# A helical minibinder on the strands of a single-stranded DNA-binding protein

A phenylalanine lies exposed on a strand of the single-stranded DNA-binding protein from Actinokineospora, with valines beside it and arginines close by. This mix of oily and charged surface is the site for an 82-residue minibinder. None of the binders here has been made or assayed, so every structure and outcome is computed.

Target sequence: MFETLVTMAGRLVDDPVQRRTGDGTVWARFRLVSTERRYDAEIADWVDGNVMFVSVHCWRTVGRNALSTLKRNDPVIVHGRMRIYGQTTELADNRDVQIDAYHLGLDLSRCDDVVRSAATEHAALAAVA

Starting binder sequence: SAELARRLAAMTYEEAMAANNRWLDELLEFLDRMEAKNGGGEPPSEEDVALRRRFAREAPPMDRSHDEHEREHRRERRRQQQ

This is the structural model for those sequences.
């Protein structure tokens, strides 16, 4: 069986939400947006590029930690299996892109200052002034 | 998008975050609506297609290097004033 593996950087559109399967297994879901700017040599400036919207599904440990740690706007890198649902018609394309996250982490290149907390202190994902 | 980036750069940090959060609110509502249409077999309308393009055009920048540089300078000035 061949999987389509992808790596995507983006930020959360919403807080992760808890979901359950029919057999009661808990998992987490959030939407991710990725924007790409490209250089346009004709105007010597950056212009709009590709924008992707995907649904990220997180299971087991990844799901539990996403629910307890990640928030809307958090910058992340996700690596996992891509699946595409829906169909393209002659008039429109409304396909949904889903990533089953094998690996998920903060994108430190996109954070303001991040600090590591001591065992008795809260974790901090945002900038410290 | 260049216009959007300039407006965000000219705003206070608080105003920039509020604008970004409004964009995310609207995007989430749009994505939920598109998912519901997909589940119901309803195709996107021409307005939906145009709106998707508008979200892409008006997306806040993902390149944080300039914004990070500006925030670091602002934090340094604040520390020096304390």

The phenylalanine is target Phe53. At the start, the binder's helix 2 lays leucines across it and target Val13, while its acidic residues pair with target Arg29, Arg31 and Arg72. Helix 3 runs alongside, over target Val51 and Thr35. Each step mutates the reference, meaning the best design so far, and is compared with it. A mutation is carried forward only when its design becomes the new reference.

## Helix 3 and the middle of helix 2

Step 1. When Arg71→Lys is introduced in helix 3, the predicted complex is about as tight as before. The binder's arginine has no steady partner, whereas the lysine forms a salt bridge with target Asp45. An exposed ion pair competes with water, which may explain why it adds so little. The starting design remains the reference.

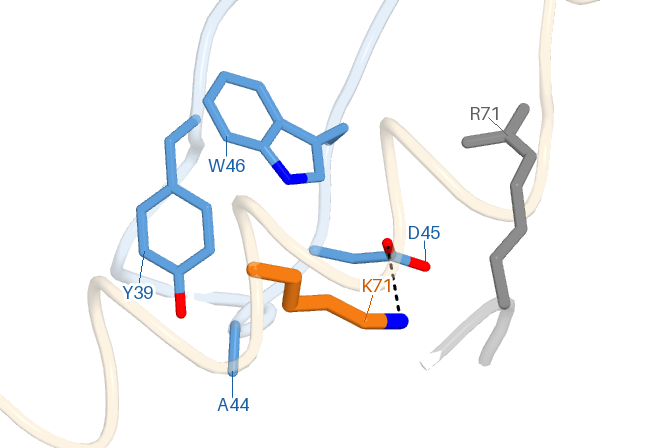
Arg71→Lys near target Asp45 and Trp46, with the old side chain in gray, the new one in orange and target residues in blue. Throughout, dashed lines are the polar contacts of just the one model drawn; the description keeps to bonds found in a majority of the models.

Step 2. Met34→Tyr, applied to helix 2, yields a looser binder in the prediction. The methionine rests against target Asn94 and shares a backbone hydrogen bond with it. With tyrosine, the binder cannot be placed with confidence. A rigid ring may fit this loop less easily than a flexible chain does.

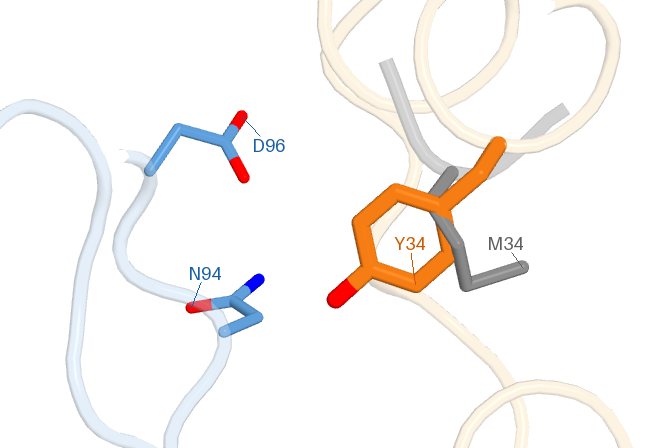
Met34→Tyr beside target Asn94 and Asp96.

Step 3. If the binder takes on Leu27→Thr, its engagement with the target will likely be preserved. This helix 2 leucine covers target Val13, Val33 and Phe53, while the shorter threonine reaches only Phe53. The pose shifts and binder Leu24 meets target Asn73, perhaps making up for the lost packing. Leu27 stays.

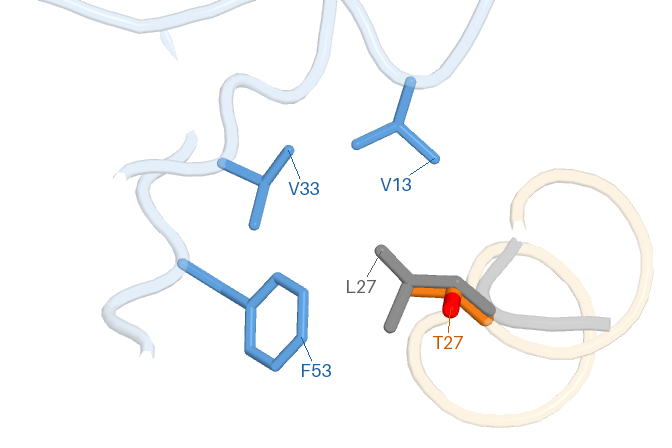
Leu27→Thr with target Val13, Val33 and Phe53.

Step 4. Arg75→Lys, when placed in the reference, leaves predicted binding about where it was. Neither side chain at this helix 3 position holds a lasting contact with the target, and the charge is unchanged, so there is little for the interface to register.

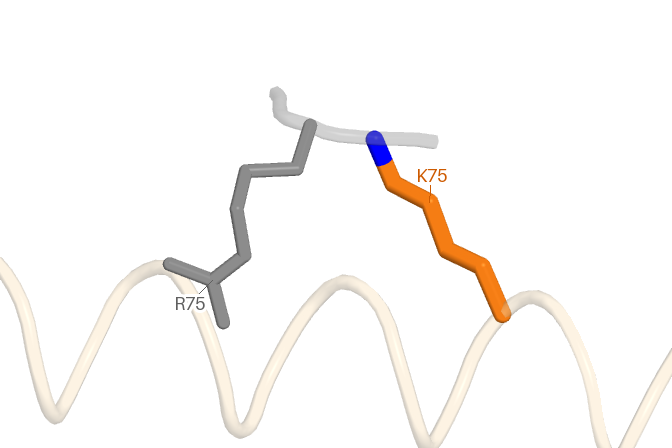
Arg75→Lys, with no target residue near enough to draw.

## Across the site, from target Arg72 to Asn94

Step 5. After Leu24→Tyr and His66→Trp, the binder shows a predicted gain in affinity. In helix 2, Leu24 packs against target Val13 and Arg72. Tyrosine keeps both contacts and also packs against and hydrogen-bonds to target Asn73, which loses its bond to binder Asn20. In helix 3, His66 has no steady contact, and the tryptophan only grazes target Arg110. Elsewhere, binder Leu28 gains contact with target Arg31, and binder Phe55 with target Phe53.

A ring tipped with a hydroxyl suits a spot where nonpolar surface meets an amide, but the two mutations arrive together and neither can claim the gain alone. Both enter the new reference.

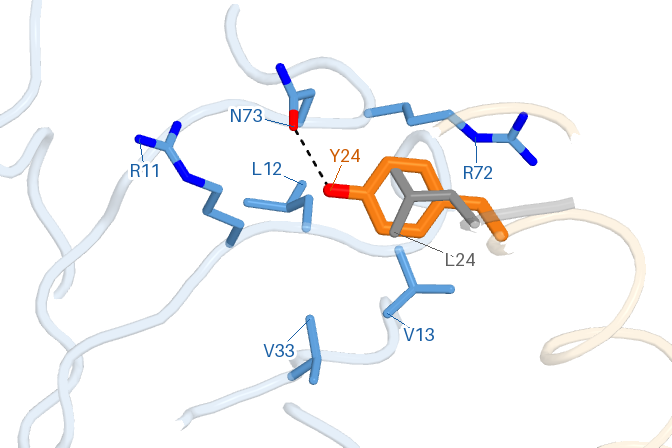
Leu24→Tyr among target Val13, Arg72 and Asn73.

Step 6. When Asp25→Ile is introduced, the complex is predicted to be far weaker. The binder's aspartate, in helix 2, forms a salt bridge with target Arg72, and the isoleucine variant has no reliable pose. Isoleucine offers the arginine neither a countercharge nor a hydrogen bond, which suggests that this pair helps hold the helix in place.

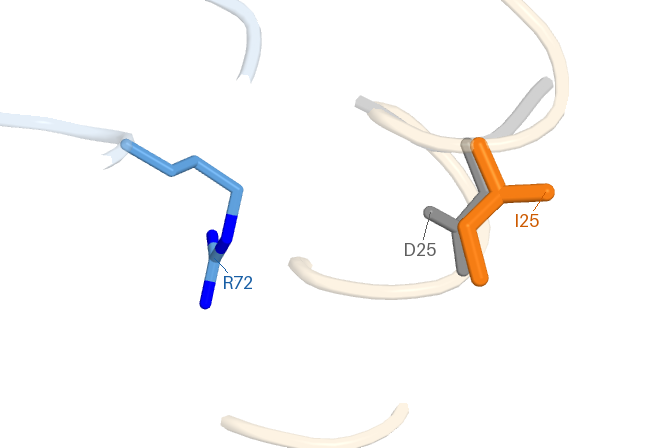
Asp25→Ile opposite target Arg72.

Step 7. Asn38→Phe and Met62→Tyr, applied together, yield a binder predicted to be roughly equivalent to the reference. At the end of helix 2, Asn38 touches target Gly86 and hydrogen-bonds to target Asn94 and Asp96. Phenylalanine gives up those bonds and lies against target Tyr85 and Gly86.

In helix 3, Met62 has no steady contact in this reference. The tyrosine packs against target Gly10, Thr35, Arg37 and Arg110 and makes a backbone hydrogen bond with target Asp48, while binder Ala59 meets target Val51. The new packing may simply offset the lost bonds, and neither mutation is kept.

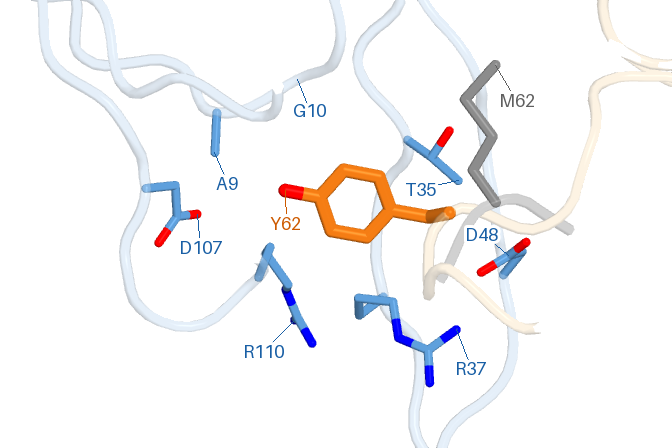
Met62→Tyr near target Gly10, Thr35, Arg37, Asp48 and Arg110.

Step 8. If the binder takes on Leu27→Lys, its engagement will likely be severely impaired. The leucine sits on target Val13 and Phe53, and with lysine no dependable pose emerges. Since the smaller, neutral threonine is tolerated here, the probable cost is burying a charge against a nonpolar patch.

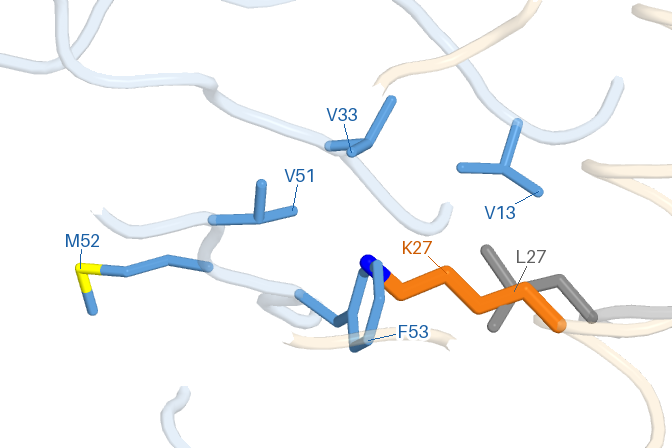
Leu27→Lys overlaid on the reference pose, with target Val13, Val33, Val51 and Phe53.

Step 9. Glu35→Tyr, when placed in the reference, shifts predicted binding sharply for the worse. From helix 2, the glutamate bridges two target arginines, Arg29 and Arg31. The tyrosine variant cannot be confidently positioned. A bulky neutral ring is presumably a poor substitute for a carboxylate that serves two positive charges.

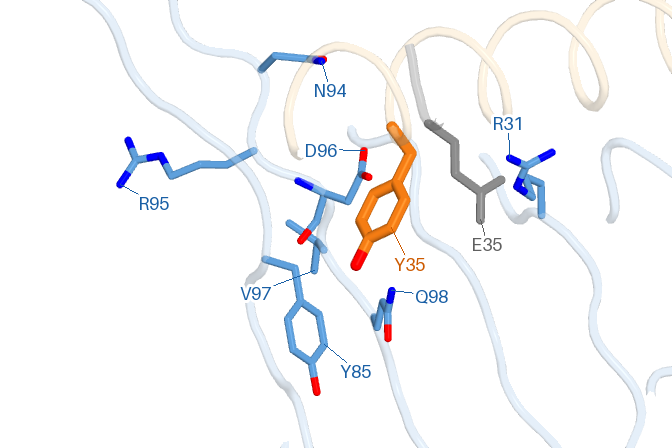
Glu35→Tyr overlaid on the reference pose, near target Arg31, Tyr85, Asn94 and Asp96.

Step 10. After Leu28→Phe, the binder shows a large predicted loss in affinity. This helix 2 leucine fits against target Val13, Asp14 and Arg31, and phenylalanine leaves the pose uncertain. Both side chains are hydrophobic, so size or shape is the likelier problem.

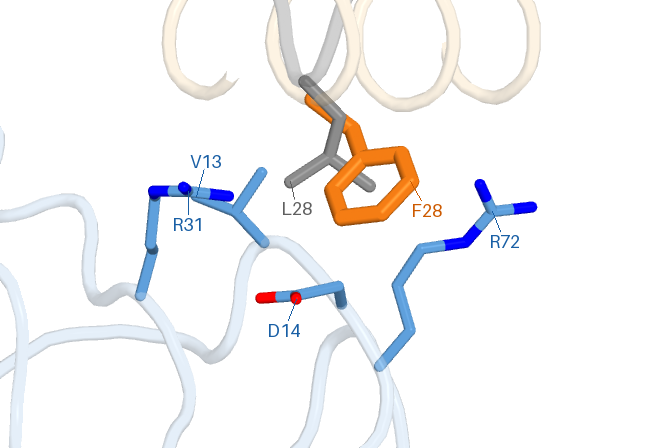
Leu28→Phe among target Val13, Asp14, Arg31 and Arg72.

## The rim and the arginine-facing side of helix 2

Step 11. When Arg74→Glu is introduced in helix 3, the modelled complex is essentially no different in strength. Neither residue makes a steady contact with the target in this comparison, which probably explains why even a charge reversal passes unnoticed.

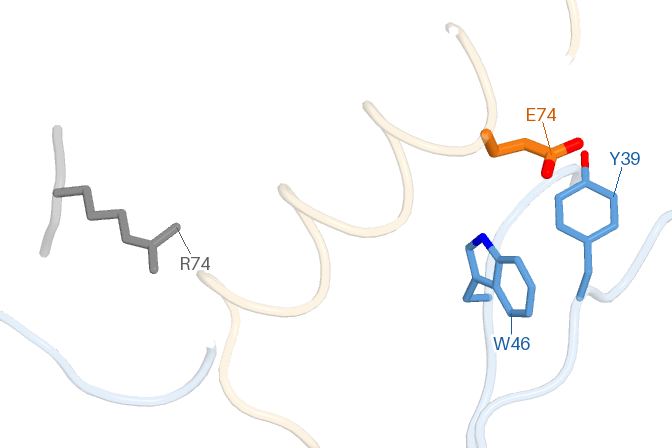
Arg74→Glu with target Tyr39 and Trp46.

Step 12. Asn20→Met, applied to this binder, yields a tighter binder in the prediction. Asn20, in helix 2, has had no steady partner since step 5, and methionine only brushes target Asn73. Binder Asp63 gains contact with target Arg37, while binder Asn21 loses its backbone hydrogen bond with target Arg72 and binder Leu28 leaves target Arg31.

These contacts do not account for the gain. Methionine favors a helix more than asparagine does, so a steadier helix is one possibility. Met20 is carried into the new reference.

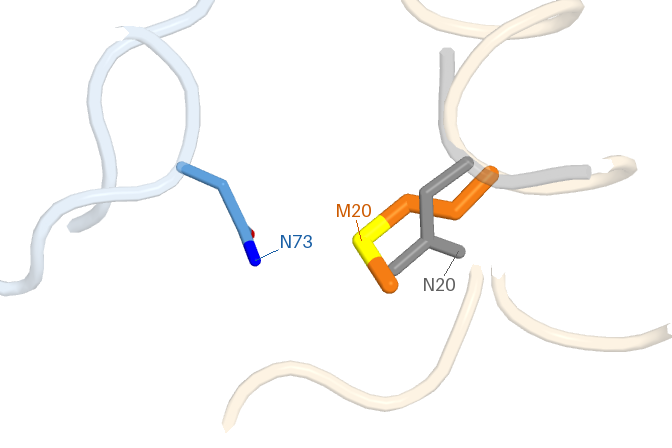
Asn20→Met beside target Asn73.

Step 13. If the binder takes on Asp32→Pro, its engagement will likely be impaired. The aspartate's salt bridge with target Arg31 gives way to simple packing, and binder Phe55 loses target Phe53. Proline removes the charge and also lacks the backbone NH that a helix needs, so either effect could be responsible.

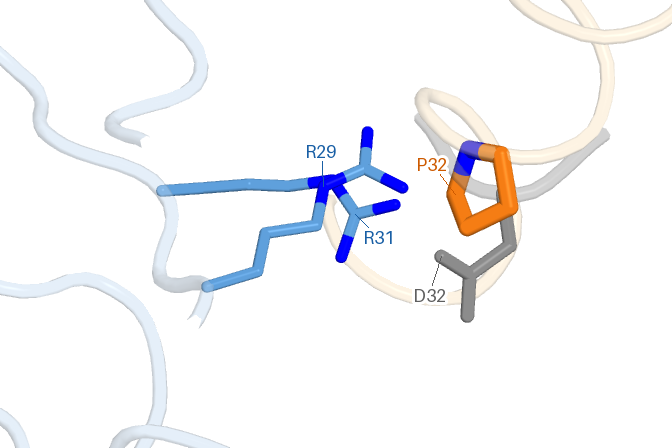
Asp32→Pro facing target Arg29 and Arg31.

Step 14. Tyr24→His and Asp25→Phe, when placed in the reference, shift predicted binding very unfavorably. The binder's tyrosine spans target Val13, Arg72 and Asn73, and the aspartate pairs with Arg72. The double mutant has no trustworthy pose. Losing the acid could be enough, as step 6 suggests, so the effect of histidine alone is unknown.

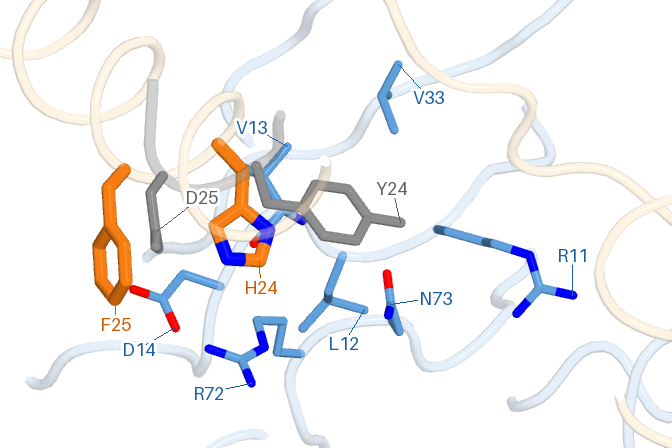
Tyr24→His and Asp25→Phe near target Val13, Arg72 and Asn73.

Step 15. After Leu31→Phe and Asp32→Glu, the binder shows a predicted loss in affinity. Like the leucine, the phenylalanine packs against target Arg31 and Phe53, but the glutamate fails to keep the aspartate's salt bridge with Arg31. Binder Glu35 moves close to the like-charged target Asp96, and binder Asn38 loses its hydrogen bond to that residue.

New contacts from binder Asn21 to target Arg72 and binder Ala56 to target Phe53 apparently do not compensate. The larger side chains may upset the polar network, though their effects cannot be separated.

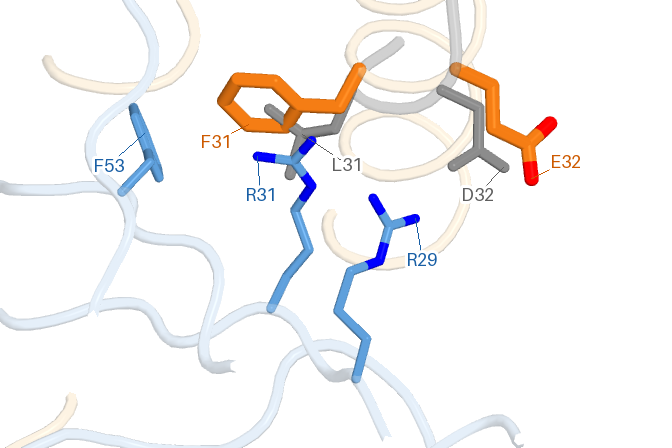
Leu31→Phe and Asp32→Glu with target Arg29, Arg31 and Phe53.

Step 16. When Arg71→Gln is introduced, the predicted complex is about equally tight. In this reference the binder's arginine rests against target Asp112, a contact that glutamine does not keep. Together with step 1, this suggests that position 71 contributes little.

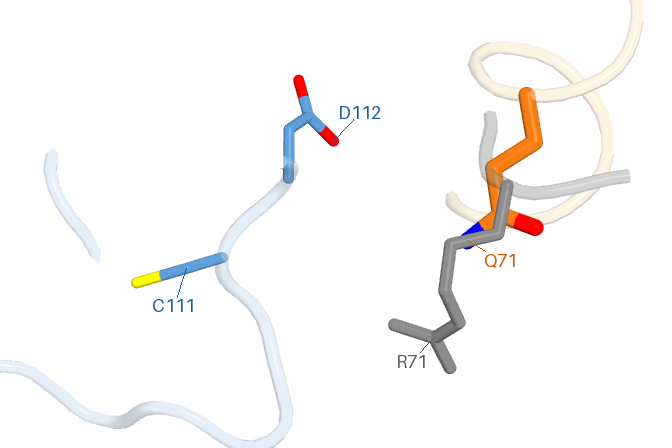
Arg71→Gln near target Cys111 and Asp112.

## Around target Val51 and Gln87

Step 17. Pro60→Leu, applied to helix 3, yields a binder predicted to be tighter. Proline has no steady contact, whereas leucine packs against target Thr35 and Asp48. Binder Ala59 meets target Val51, binder Asp63 forms a salt bridge with target Arg11, and binder Asn21 regains its backbone bond with target Arg72. Meanwhile, binder Trp23 leaves target Val33 and Phe53, and binder Met62 also leaves Val33.

Leucine adds nonpolar surface and restores a backbone NH, so the gain may come from packing, a more regular helix, or both. This design becomes the reference.

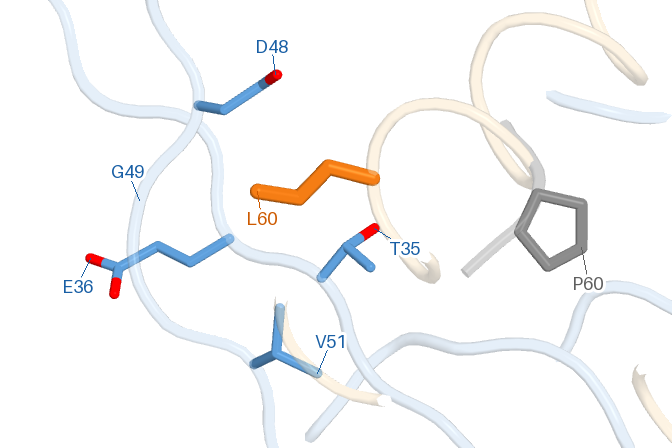
Pro60→Leu near target Thr35, Asp48 and Val51.

Step 18. If the binder takes on Gly41→Ser, its engagement will likely be preserved. The glycine, in the loop after helix 2, just skims target Gln87, and serine makes no lasting contact. Binder Glu70 also moves away from the like-charged target Asp112, without evident benefit. Gly41 stays.

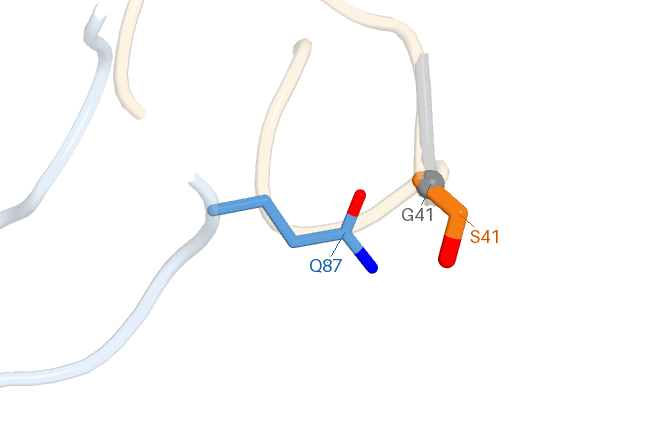
Gly41→Ser beside target Gln87.

Step 19. Asn38→Phe and Ala59→Phe, when placed in the reference, leave predicted binding about where it was. Binder position 38 trades hydrogen bonds with target Gln87, Asn94 and Asp96 for packing against target Tyr85 and Asp96, while still touching target Gly86. Position 59 extends its reach from target Val51 to Val33.

Binder Arg52 gains contact with target Phe53, and binder Asp63 packs against target Arg11, but binder Met34 and Arg52 both let go of target Asn94. As in step 7, added packing seems to balance lost polar contacts, and the reference is unchanged.

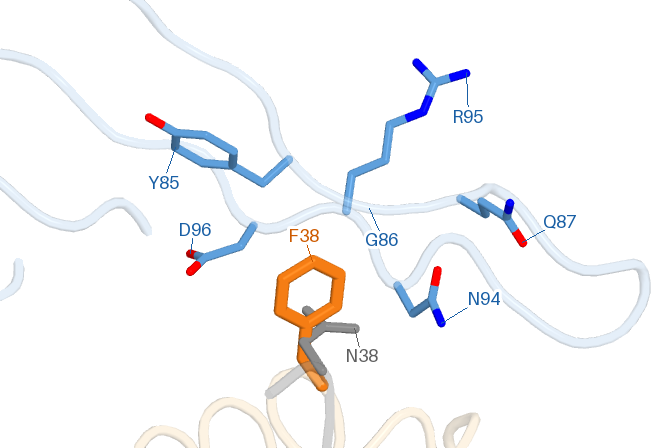
Asn38→Phe among target Tyr85, Gly86, Gln87, Asn94 and Asp96.

## What this target wants from a binder

The best design is the one from step 17, carrying Asn20→Met, Leu24→Tyr, Pro60→Leu and His66→Trp. It has a confidently modelled interface and is predicted to bind far better than the starting design.

Final binder sequence: SAELARRLAAMTYEEAMAAMNRWYDELLEFLDRMEAKNGGGEPPSEEDVALRRRFAREALPMDRSWDEHEREHRRERRRQQQ

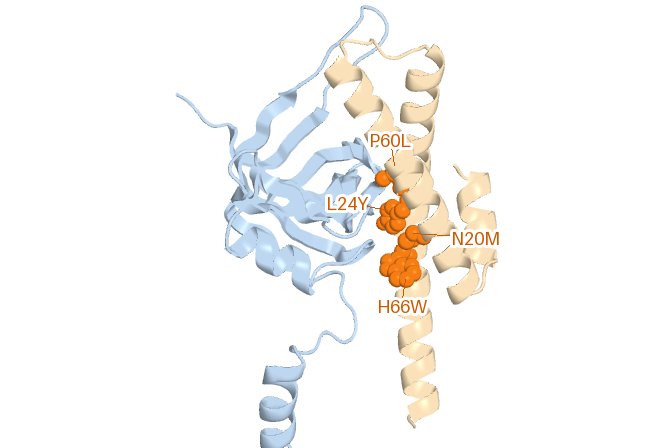
The whole final complex, with the target in pale blue, the binder in pale orange and the side chains that differ from the start as orange spheres.

The predictions favor a nonpolar stripe on helix 2, with binder Leu27, Leu28 and Leu31 over target Val13 and Phe53. Position 27 tolerates threonine but not lysine, and position 28 prefers leucine to phenylalanine. Beside the stripe they favor acids: binder Asp25 for target Arg72, Asp32 for target Arg31, and Glu35 for target Arg29 and Arg31. Every design that alters one of these acids is predicted to bind less well.

At the edges, the favored design has binder Tyr24 reaching target Asn73, Met20 nearby, and flexible Met34 against target Asn94. Tyr24 and Trp66 are supported only as a pair. On helix 3, the predictions favor Leu60 against target Thr35 and Asp48, in a pose where binder Asp63 and Asp67 pair with target Arg11 and Arg110.

The substitutions tried at binder positions 41, 71, 74 and 75 make little predicted difference, and neither do the paired aromatic swaps involving position 38. The changes to avoid are a charge in the nonpolar stripe, a ring at position 28 or 34, proline at position 32 or 60, and the loss of an acid that faces a target arginine along helix 2.